# Fitting a helical minibinder to a Blochmannia enzyme

A tryptophan sits on a helix of the target, with an aspartate beside it and nonpolar and basic side chains nearby. The target is a putative enzyme from Blochmannia with an alpha/beta-hydrolase domain, and the binder is a 63-residue miniprotein that meets it with two helices.

Target sequence: MQLNYRLRIPKTVYRRTPVIILHGLFGDLSNLGIVVKSIARYCYVVQVDLRNHGRSPHEQSMNYLVMAQDILDLLDHLLINKCIVIGHSMGGKVAMTLCMLAPQRISKIVVIDIAPIKYNLHNHDNIFHAIERVNISGVKNRNEAAHLMRQCCIDQTLILFLLKSFHQGSWVFNFSSIRNNYIHISDWNTYQTWWGPALFIRGALSSYFDDRYLHDVYHQFPQAHICMIPNAGHWVHWDNAIYVLSRINEFIIH

Starting binder: MSEENKELLMTMLEKFMKKIKNSLEAYPKFSSGEKPVTPEFLIDMFEDYFEEFKEDYEMLKED

The two are predicted to dock like this:
């Protein structure tokens, strides 16, 4: 099956490696729009809806191997032999999986605020409970849904982010498939070392990437450069976009 | 508007202002050199932040 995507063509036609943009869990291809705007000035960009998200098909199988294969199928469809991949959170793990599944197809990666490790399976329990509570309630408008989700001990910014996917009682993302596969989404398997260039961007205020994980990063990506962004949480590219964009542009554009 | 919604709106406004502050603090570091951040790009980015705030506001006023 083919993923939904959006192409961006730069005004100045230079031969640069195409850039693939991958969103995080519960997101869609618009989530990294500010990164796309910056890079599309110089590079051909492909924004992607990952499986079970946005306008891409819903599937019961969801793990990083099949998600990486979906991206390889898209690259073949677009006749892209080699690319740069920029991924946020879950999308960052897809990018890292691509390096191991098809290393010859990947020239560089940018990983935004995620580490190549197994995370705690229960990290999203409150989010899943909040969505389930909304589903069980039968409410259809976002304001009533927000009221219910505020009772579930999740961050207010996250509630509003999730509700952008809530329309007339339904979620755009495939909640049941994501929940059933969360054991795979939180997981990570170290297969091999990838020696290509990698940029890891972490938010200084984020709990997803801290110093405990540095060994795992350098073991799997010896050419990694790790950049900490001040005053930024998990949505680093929104929280301090200028800093993030400048580091990404330095890394990917000649 | 409910008290819950007033608090959430204030939180969103604070986050909007924090993103503006972060951008202005970072801008001088990246406004020159080979691939500089331009004033035009900064303005466009602020407009995107404001659009996010407007979407959040519209969501909070829905029935």
């Amino acid at each position: 099956m083919q993923l939904n995507y959006r192409l961006r063509i730069p005004k100045t036609v230079y031969r640069r490696t195409p850039v693939i943009i991958l969103h995080g869990l519960f997101g869609d291809l618009s989530n990294l729009g500010i990164v796309v705007k910056s890079i599309a000035r110089y590079c051909y960009v492909v924004q992607v809806d990952l499986r079970n998200h946005g306008r891409s098909p819903h599937e019961q199988s969801m793990n990083y191997l099949v998600m990486a294969q979906d991206i390889l199928d898209l690259l073949d469809h677009l006749l892209i032999n080699k690319c740069i991949v920029i991924g946020h959170s879950m999308g960052g793990k897809v990018a890292m999986t691509l390096c191991m599944l098809a290393p010859q197809r990947i020239s560089k990666i940018v990983v935004i605020d995620i580490a190549p490790i197994k995370y705690n399976l229960h990290n999203h329990d409150n989010i899943f409970h909040a969505i389930e509570r909304v589903n069980i309630s039968g409410v259809k408008n976002r304001n009533e849904a927000a009221h219910l989700m505020r009772q579930c001990c999740i961050d207010q910014t996250l509630i509003l982010f999730l509700l952008k996917s809530f329309h007339q009682g339904s979620w755009v993302f495939n909640f049941s498939s994501i929940r059933n596969n969360y054991i795979h989404i939180s997981d990570w398997n170290t297969y091999q070392t990838w020696w290509g260039p990698a940029l890891f961007i972490r938010g200084a205020l984020s709990s997803y990437f801290d110093d405990r994980y540095l060994h795992d990063v350098y073991h799997q990506f010896p050419q990694a450069h790790i950049c900490m962004i001040p005053n930024a949480g998990h949505w680093v590219h929104w929280d301090n976009a200028i800093y993030v964009l400048s580091r990404i542009n330095e890394f990917i554009i000649h | 508007m409910s008290e819950e919604n007033k608090e959430l709106l204030m939180t969103m406004l604070e986050k909007f202002m924090k993103k503006i502050k972060n951008s202005l603090e970072a801008y001088p570091k990246f406004s020159s050199g080979e691939k500089p951040v331009t004033p035009e790009f900064l303005i466009d980015m602020f407009e995107d932040y404001f659009e996010e705030f407007k979407e959040d506001y519209e969501m909070l006023k829905e029935d």

All structures and outcomes here are predictions from a model, and real binding may differ. Each round makes one or two swaps in the running best, which is initially the starting binder.

## Along the first helix and at the tail

Round 1. Binder Asn22 hydrogen-bonds to the backbone of target Asn231 and Asp239, while binder Asp63 grazes target Asn141. What happens with N22L and D63L together?

Result: Computed binding hardly moves, and neither swap is kept. Leu22 rests against target Asn231 and Asn240, and Leu63 against target Arg142 and Ala146. The added packing may offset the hydrogen bonds lost at position 22.

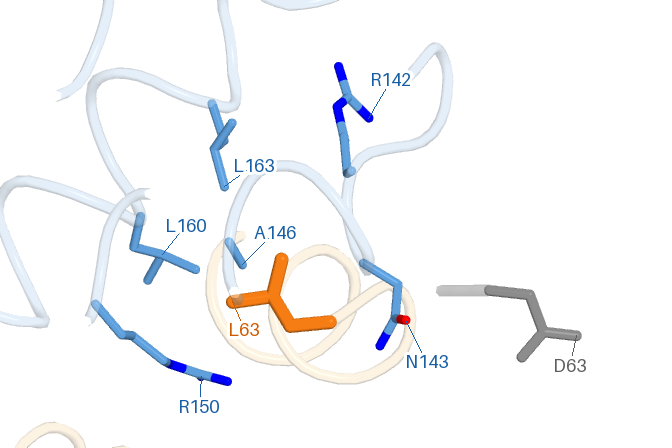
D63L near target Arg142, Asn143 and Ala146, with the old binder overlaid on the new pose, the old side chain gray, the new one orange and target residues blue. Throughout, dashed lines are the polar contacts of just the one model drawn; only those that persist from model to model count as bonds in the text.

Round 2. Binder Lys19 lies against target Trp238 and Asp239. How does K19R, which keeps the charge, fare?

Result: The variant is predicted to bind better and becomes the running best. Arg19 stays against Trp238 and also hydrogen-bonds to its backbone. Arginine's long reach and flat, donor-rich tip probably let it do both at once.

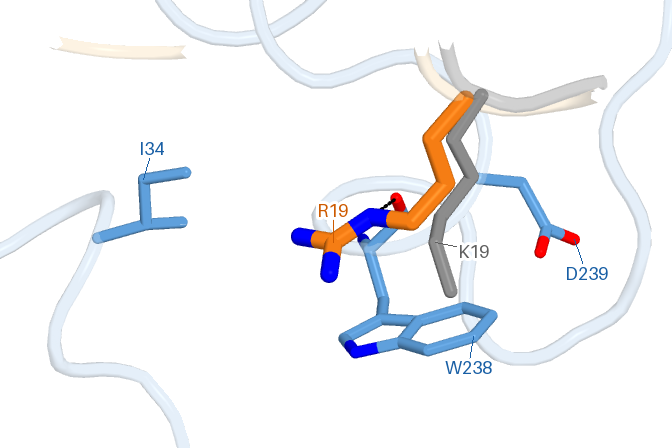
K19R beside target Ile34, Trp238 and Asp239.

Round 3. What does R19H do, given binder Arg19's packing and hydrogen bond with target Trp238?

Result: Computed binding goes down, so arginine stays. His19 contacts and hydrogen-bonds to target Asp239 instead. The shorter side chain seems unable to reach Trp238.

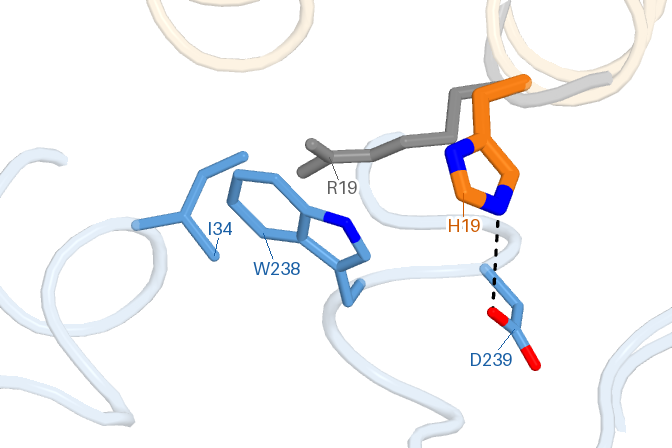
R19H beside target Ile34, Trp238 and Asp239.

## Across both helices

Round 4. Binder Glu25 hydrogen-bonds to target Asn231, and binder Phe41 sits against target Arg41, Ile242 and Leu245. What follows from E25K with F41L?

Result: The calculation disfavors the pair, which is dropped. Lys25 finds no lasting partner, and Leu41 only brushes target Ser38 and Arg41. The lost hydrogen bond, the lost ring packing or both could be responsible.

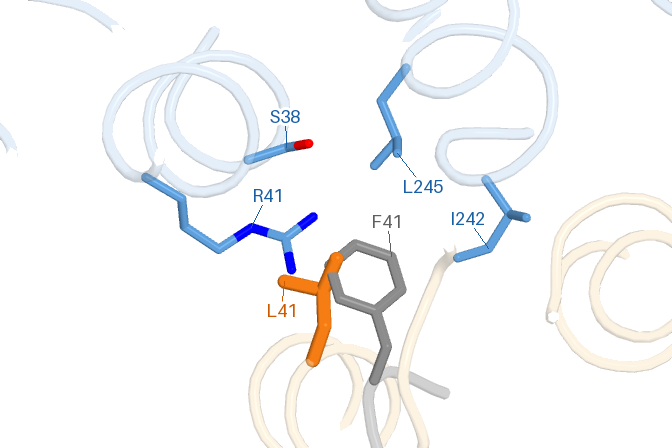
F41L among target Ser38, Arg41, Ile242 and Leu245.

Round 5. Binder Met59 touches target Arg142, Leu160, Leu163 and Lys164. What is the effect of M59Y?

Result: Predicted binding is about the same, and methionine remains. Tyr59 touches the two basic residues but neither leucine. Its ring may compensate by lying along their long side chains.

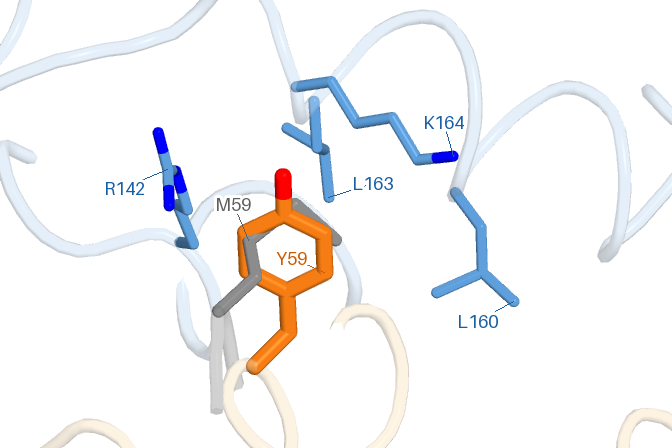
M59Y with target Arg142, Leu160, Leu163 and Lys164.

Round 6. Binder Phe30 rests on target Tyr243, Ser246 and Arg247. How does the design respond to F30N?

Result: It is predicted to bind far worse, and Phe30 is retained. The model cannot place this variant reliably, so its contacts are unknown. A small polar amide is probably a poor substitute for the ring's broad nonpolar face.

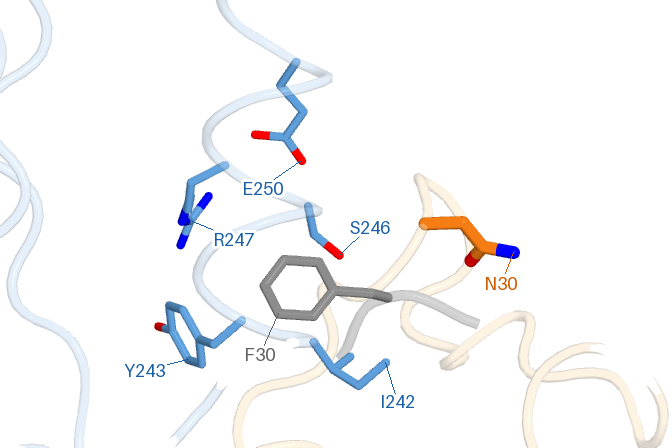
F30N, with the variant overlaid on the earlier pose, near target Tyr243, Ser246 and Arg247.

Round 7. Binder Phe30 covers that same patch, while binder Tyr49 touches target Ile34 and Ala241. What about F30L with Y49H?

Result: The calculation has no clear preference, so the running best stands. Leu30 meets target Ile242, Tyr243 and Ser246, and His49 meets target Trp238, while binder Arg19 loses its hydrogen bond. Leucine may preserve enough nonpolar contact at position 30, although the two swaps could mask each other.

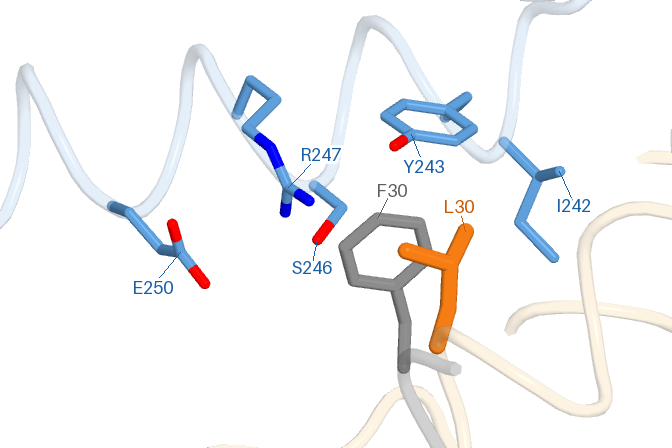
F30L near target Ile242, Tyr243, Ser246 and Arg247.

Round 8. Binder Arg19 engages target Trp238, and binder Lys29 lies on target Tyr243, near the like charge of target Arg247. What if they trade identities through R19K and K29R?

Result: Computed binding falls, and the trade is discarded. Arg29 hydrogen-bonds to Tyr243 but remains near Arg247, while Lys19 lacks the bond to Trp238's backbone. Undoing round 2 is the likely cost, though Arg29's own effect is not isolated.

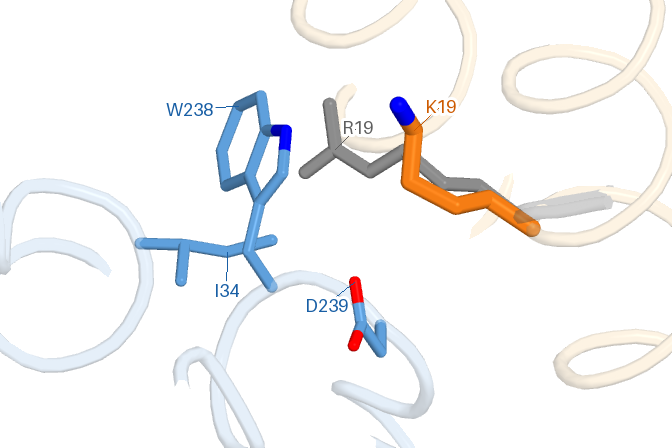
R19K beside target Ile34, Trp238 and Asp239.

## From the target's Leu160 patch to Trp238

Round 9. Binder Leu8 touches target Leu160, and binder Asp63 just reaches target Asn141. What comes of L8W with D63G?

Result: The pair is favored by the calculation, and both swaps join K19R in the running best. Trp8 spreads across target Ala146, Arg150, Gln156, Ile159 and Leu160, while Gly63 makes only glancing contact. Binder Glu7 takes over from binder Glu4 in a salt bridge with Arg150. The large indole plausibly fills space that leucine leaves open, but neither swap is tested alone.

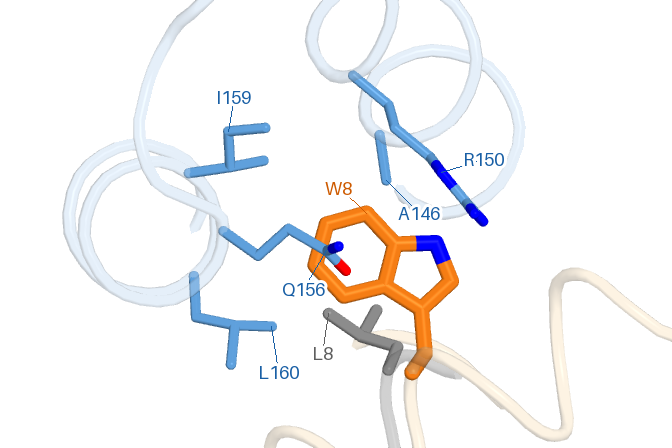
L8W among target Ala146, Arg150, Gln156, Ile159 and Leu160.

Round 10. Binder Met45 nestles among target Ile34, Ala241, Ile242 and Leu245. Where does M45V leave the design?

Result: Computed binding stays roughly level, and the swap is not adopted. Val45 keeps only the two isoleucines as partners, suggesting that a smaller nonpolar side chain covers what matters here.

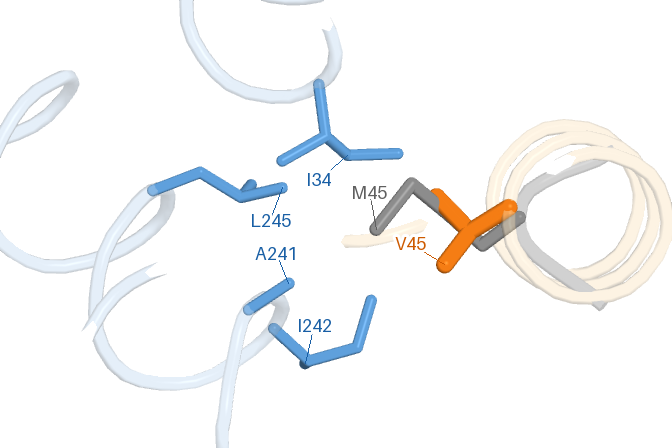
M45V among target Ile34, Ala241, Ile242 and Leu245.

Round 11. Binder Arg19 still lies against target Trp238 and bonds to its backbone. How does R19Y compare?

Result: Computed binding drops sharply, so Arg19 stays. Tyr19 touches target Trp238 and Ala241 without the backbone hydrogen bond, and it carries no positive charge. Aromatic packing apparently cannot replace arginine's polar tip.

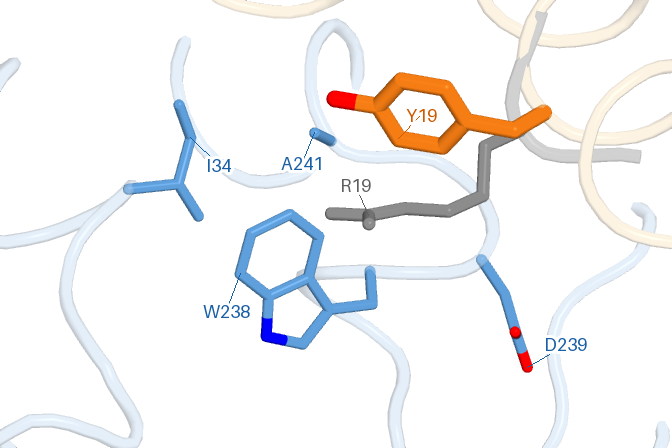
R19Y beside target Ile34, Trp238, Asp239 and Ala241.

## The binder's loop, helix faces and ends

Round 12. Binder Pro36, in the loop, has no regular target partner, and binder Asp44 forms a salt bridge with target Lys37. What do P36F and D44M do together?

Result: The variant is predicted to bind worse and is set aside. Phe36 reaches target Tyr42, Asn249 and Ile253, and Met44 lies against target Ile34 and Lys37. Losing the charge pair, or proline's restraint on the loop, may outweigh the added packing.

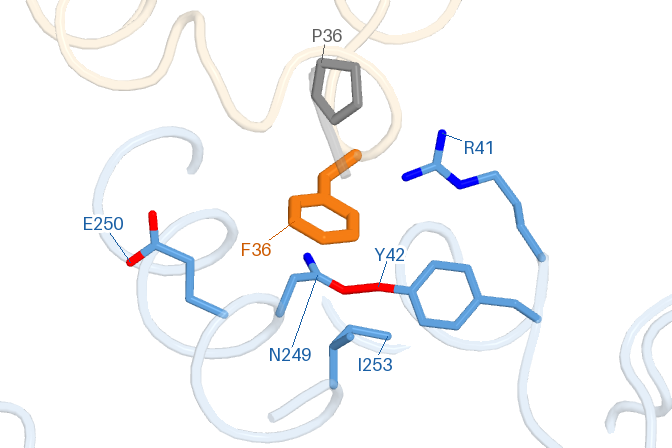
P36F near target Arg41, Tyr42, Asn249 and Ile253, with the old binder overlaid on the new pose.

Round 13. Binder Asn5, early in the first helix, hydrogen-bonds to target Asn143. What happens with N5M?

Result: Predicted binding is essentially unchanged, and Asn5 is kept. Met5 has no persistent target contact, which suggests that the hydrogen bond contributes little.

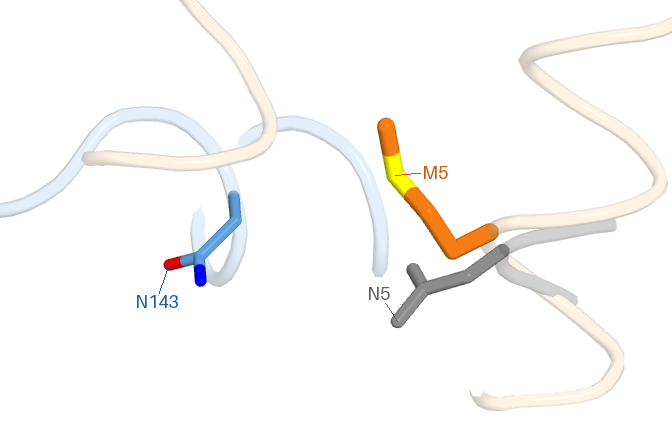
N5M near target Asn143.

Round 14. Binder Leu60, late in the second helix, touches target Ala146 and Leu160, and its backbone hydrogen-bonds to target Asn143. How does L60Q fare?

Result: The calculation disfavors it, leaving leucine in place. Gln60 only skims target Asn143 and Arg150, and the salt bridge to Arg150 shifts from binder Glu7 back to Glu4. A polar amide probably suits the nonpolar alanine and leucine surface less well.

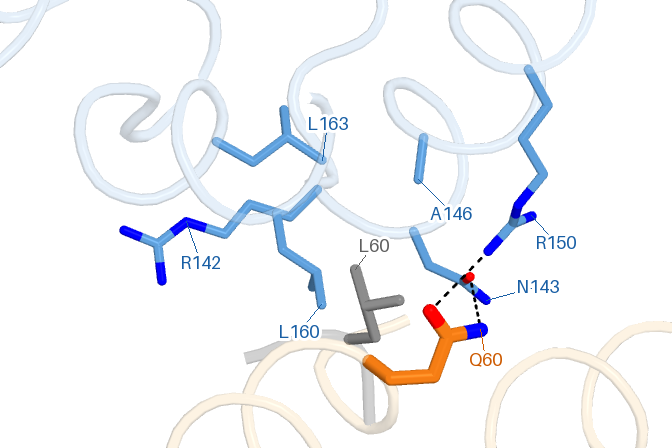
L60Q near target Asn143, Ala146, Arg150 and Leu160.

Round 15. Binder Phe30 lies against target Tyr243, Ser246 and the positively charged Arg247. What does an acidic side chain, F30D, do there?

Result: Computed binding goes down, and the swap is rejected. Asp30 makes no lasting contact with the target, even with Arg247. Together with the asparagine and leucine variants, this suggests that the patch calls for nonpolar bulk.

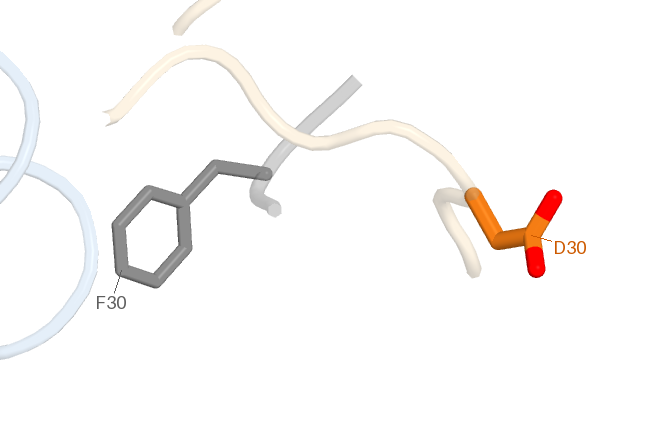
F30D, with the old binder overlaid on the new pose and no target residue close enough to draw.

Round 16. Binder Ser2 has no settled target contact, while binder Asp48 forms a salt bridge with target Lys37. What is the effect of S2G with D48M?

Result: This pair is predicted to bind far worse and is not carried forward. Gly2 also lacks a partner, and Met48 lies against target Gly33, Ile34 and Lys37. As in round 12, a lost charge pair with Lys37 is a plausible cause, but the accompanying swap may contribute.

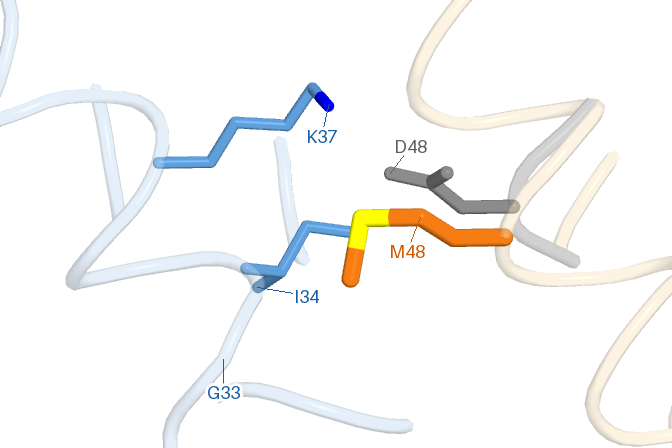
D48M beside target Gly33, Ile34 and Lys37.

Round 17. Binder Gly63 lightly brushes target Asn141, Arg142 and Asn143. What follows from G63N?

Result: Computed binding is much the same, so glycine stays. Asn63 merely grazes Asn141, as might be expected of a chain end that contributes little.

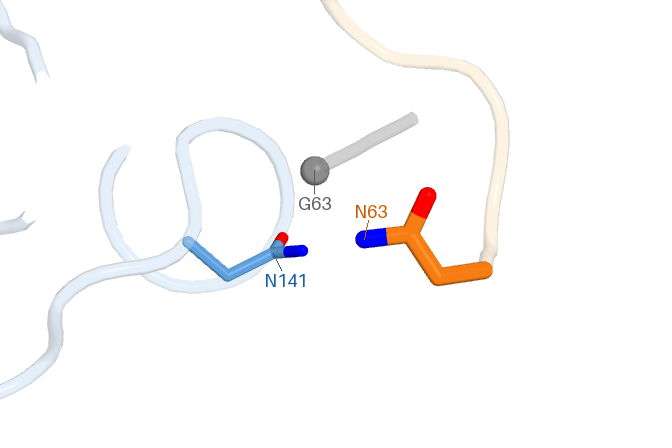
G63N near target Asn141, with the old binder overlaid on the new pose.

## The whole interface

The overall best design carries K19R, L8W and D63G. It is predicted to bind far better than the starting binder, and its interface is modelled with confidence.

Final binder: MSEENKEWLMTMLEKFMKRIKNSLEAYPKFSSGEKPVTPEFLIDMFEDYFEEFKEDYEMLKEG

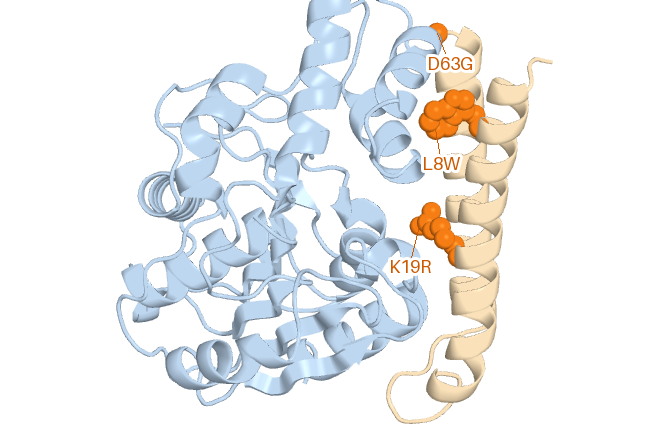
The final complex, with the target pale blue, the binder pale orange and the side chains that differ from the start shown as orange spheres.

At target Trp238, the predictions favor arginine at binder position 19, where it combines packing with a hydrogen bond to the target backbone. Lysine and histidine are disfavored there, and tyrosine strongly so.

Around target Ala146 and Leu160, they favor nonpolar bulk: leucine at binder position 60 and probably tryptophan at position 8, whose gain comes paired with D63G. Against target Tyr243, binder position 30 likewise suits a nonpolar side chain, phenylalanine or perhaps leucine. Binder Phe41 and Met45 cover target Ile242 and Leu245, with valine tolerated at position 45. Opposite target Lys37, binder Asp44 and Asp48 appear worth keeping, although the evidence for them, as for Phe41, comes from paired swaps. Binder positions 5, 59 and 63 tolerate the alternatives tried.

The predictions argue against polar replacements at binder positions 30 and 60 and, more tentatively, against giving up the salt bridges to target Lys37 for extra nonpolar contact.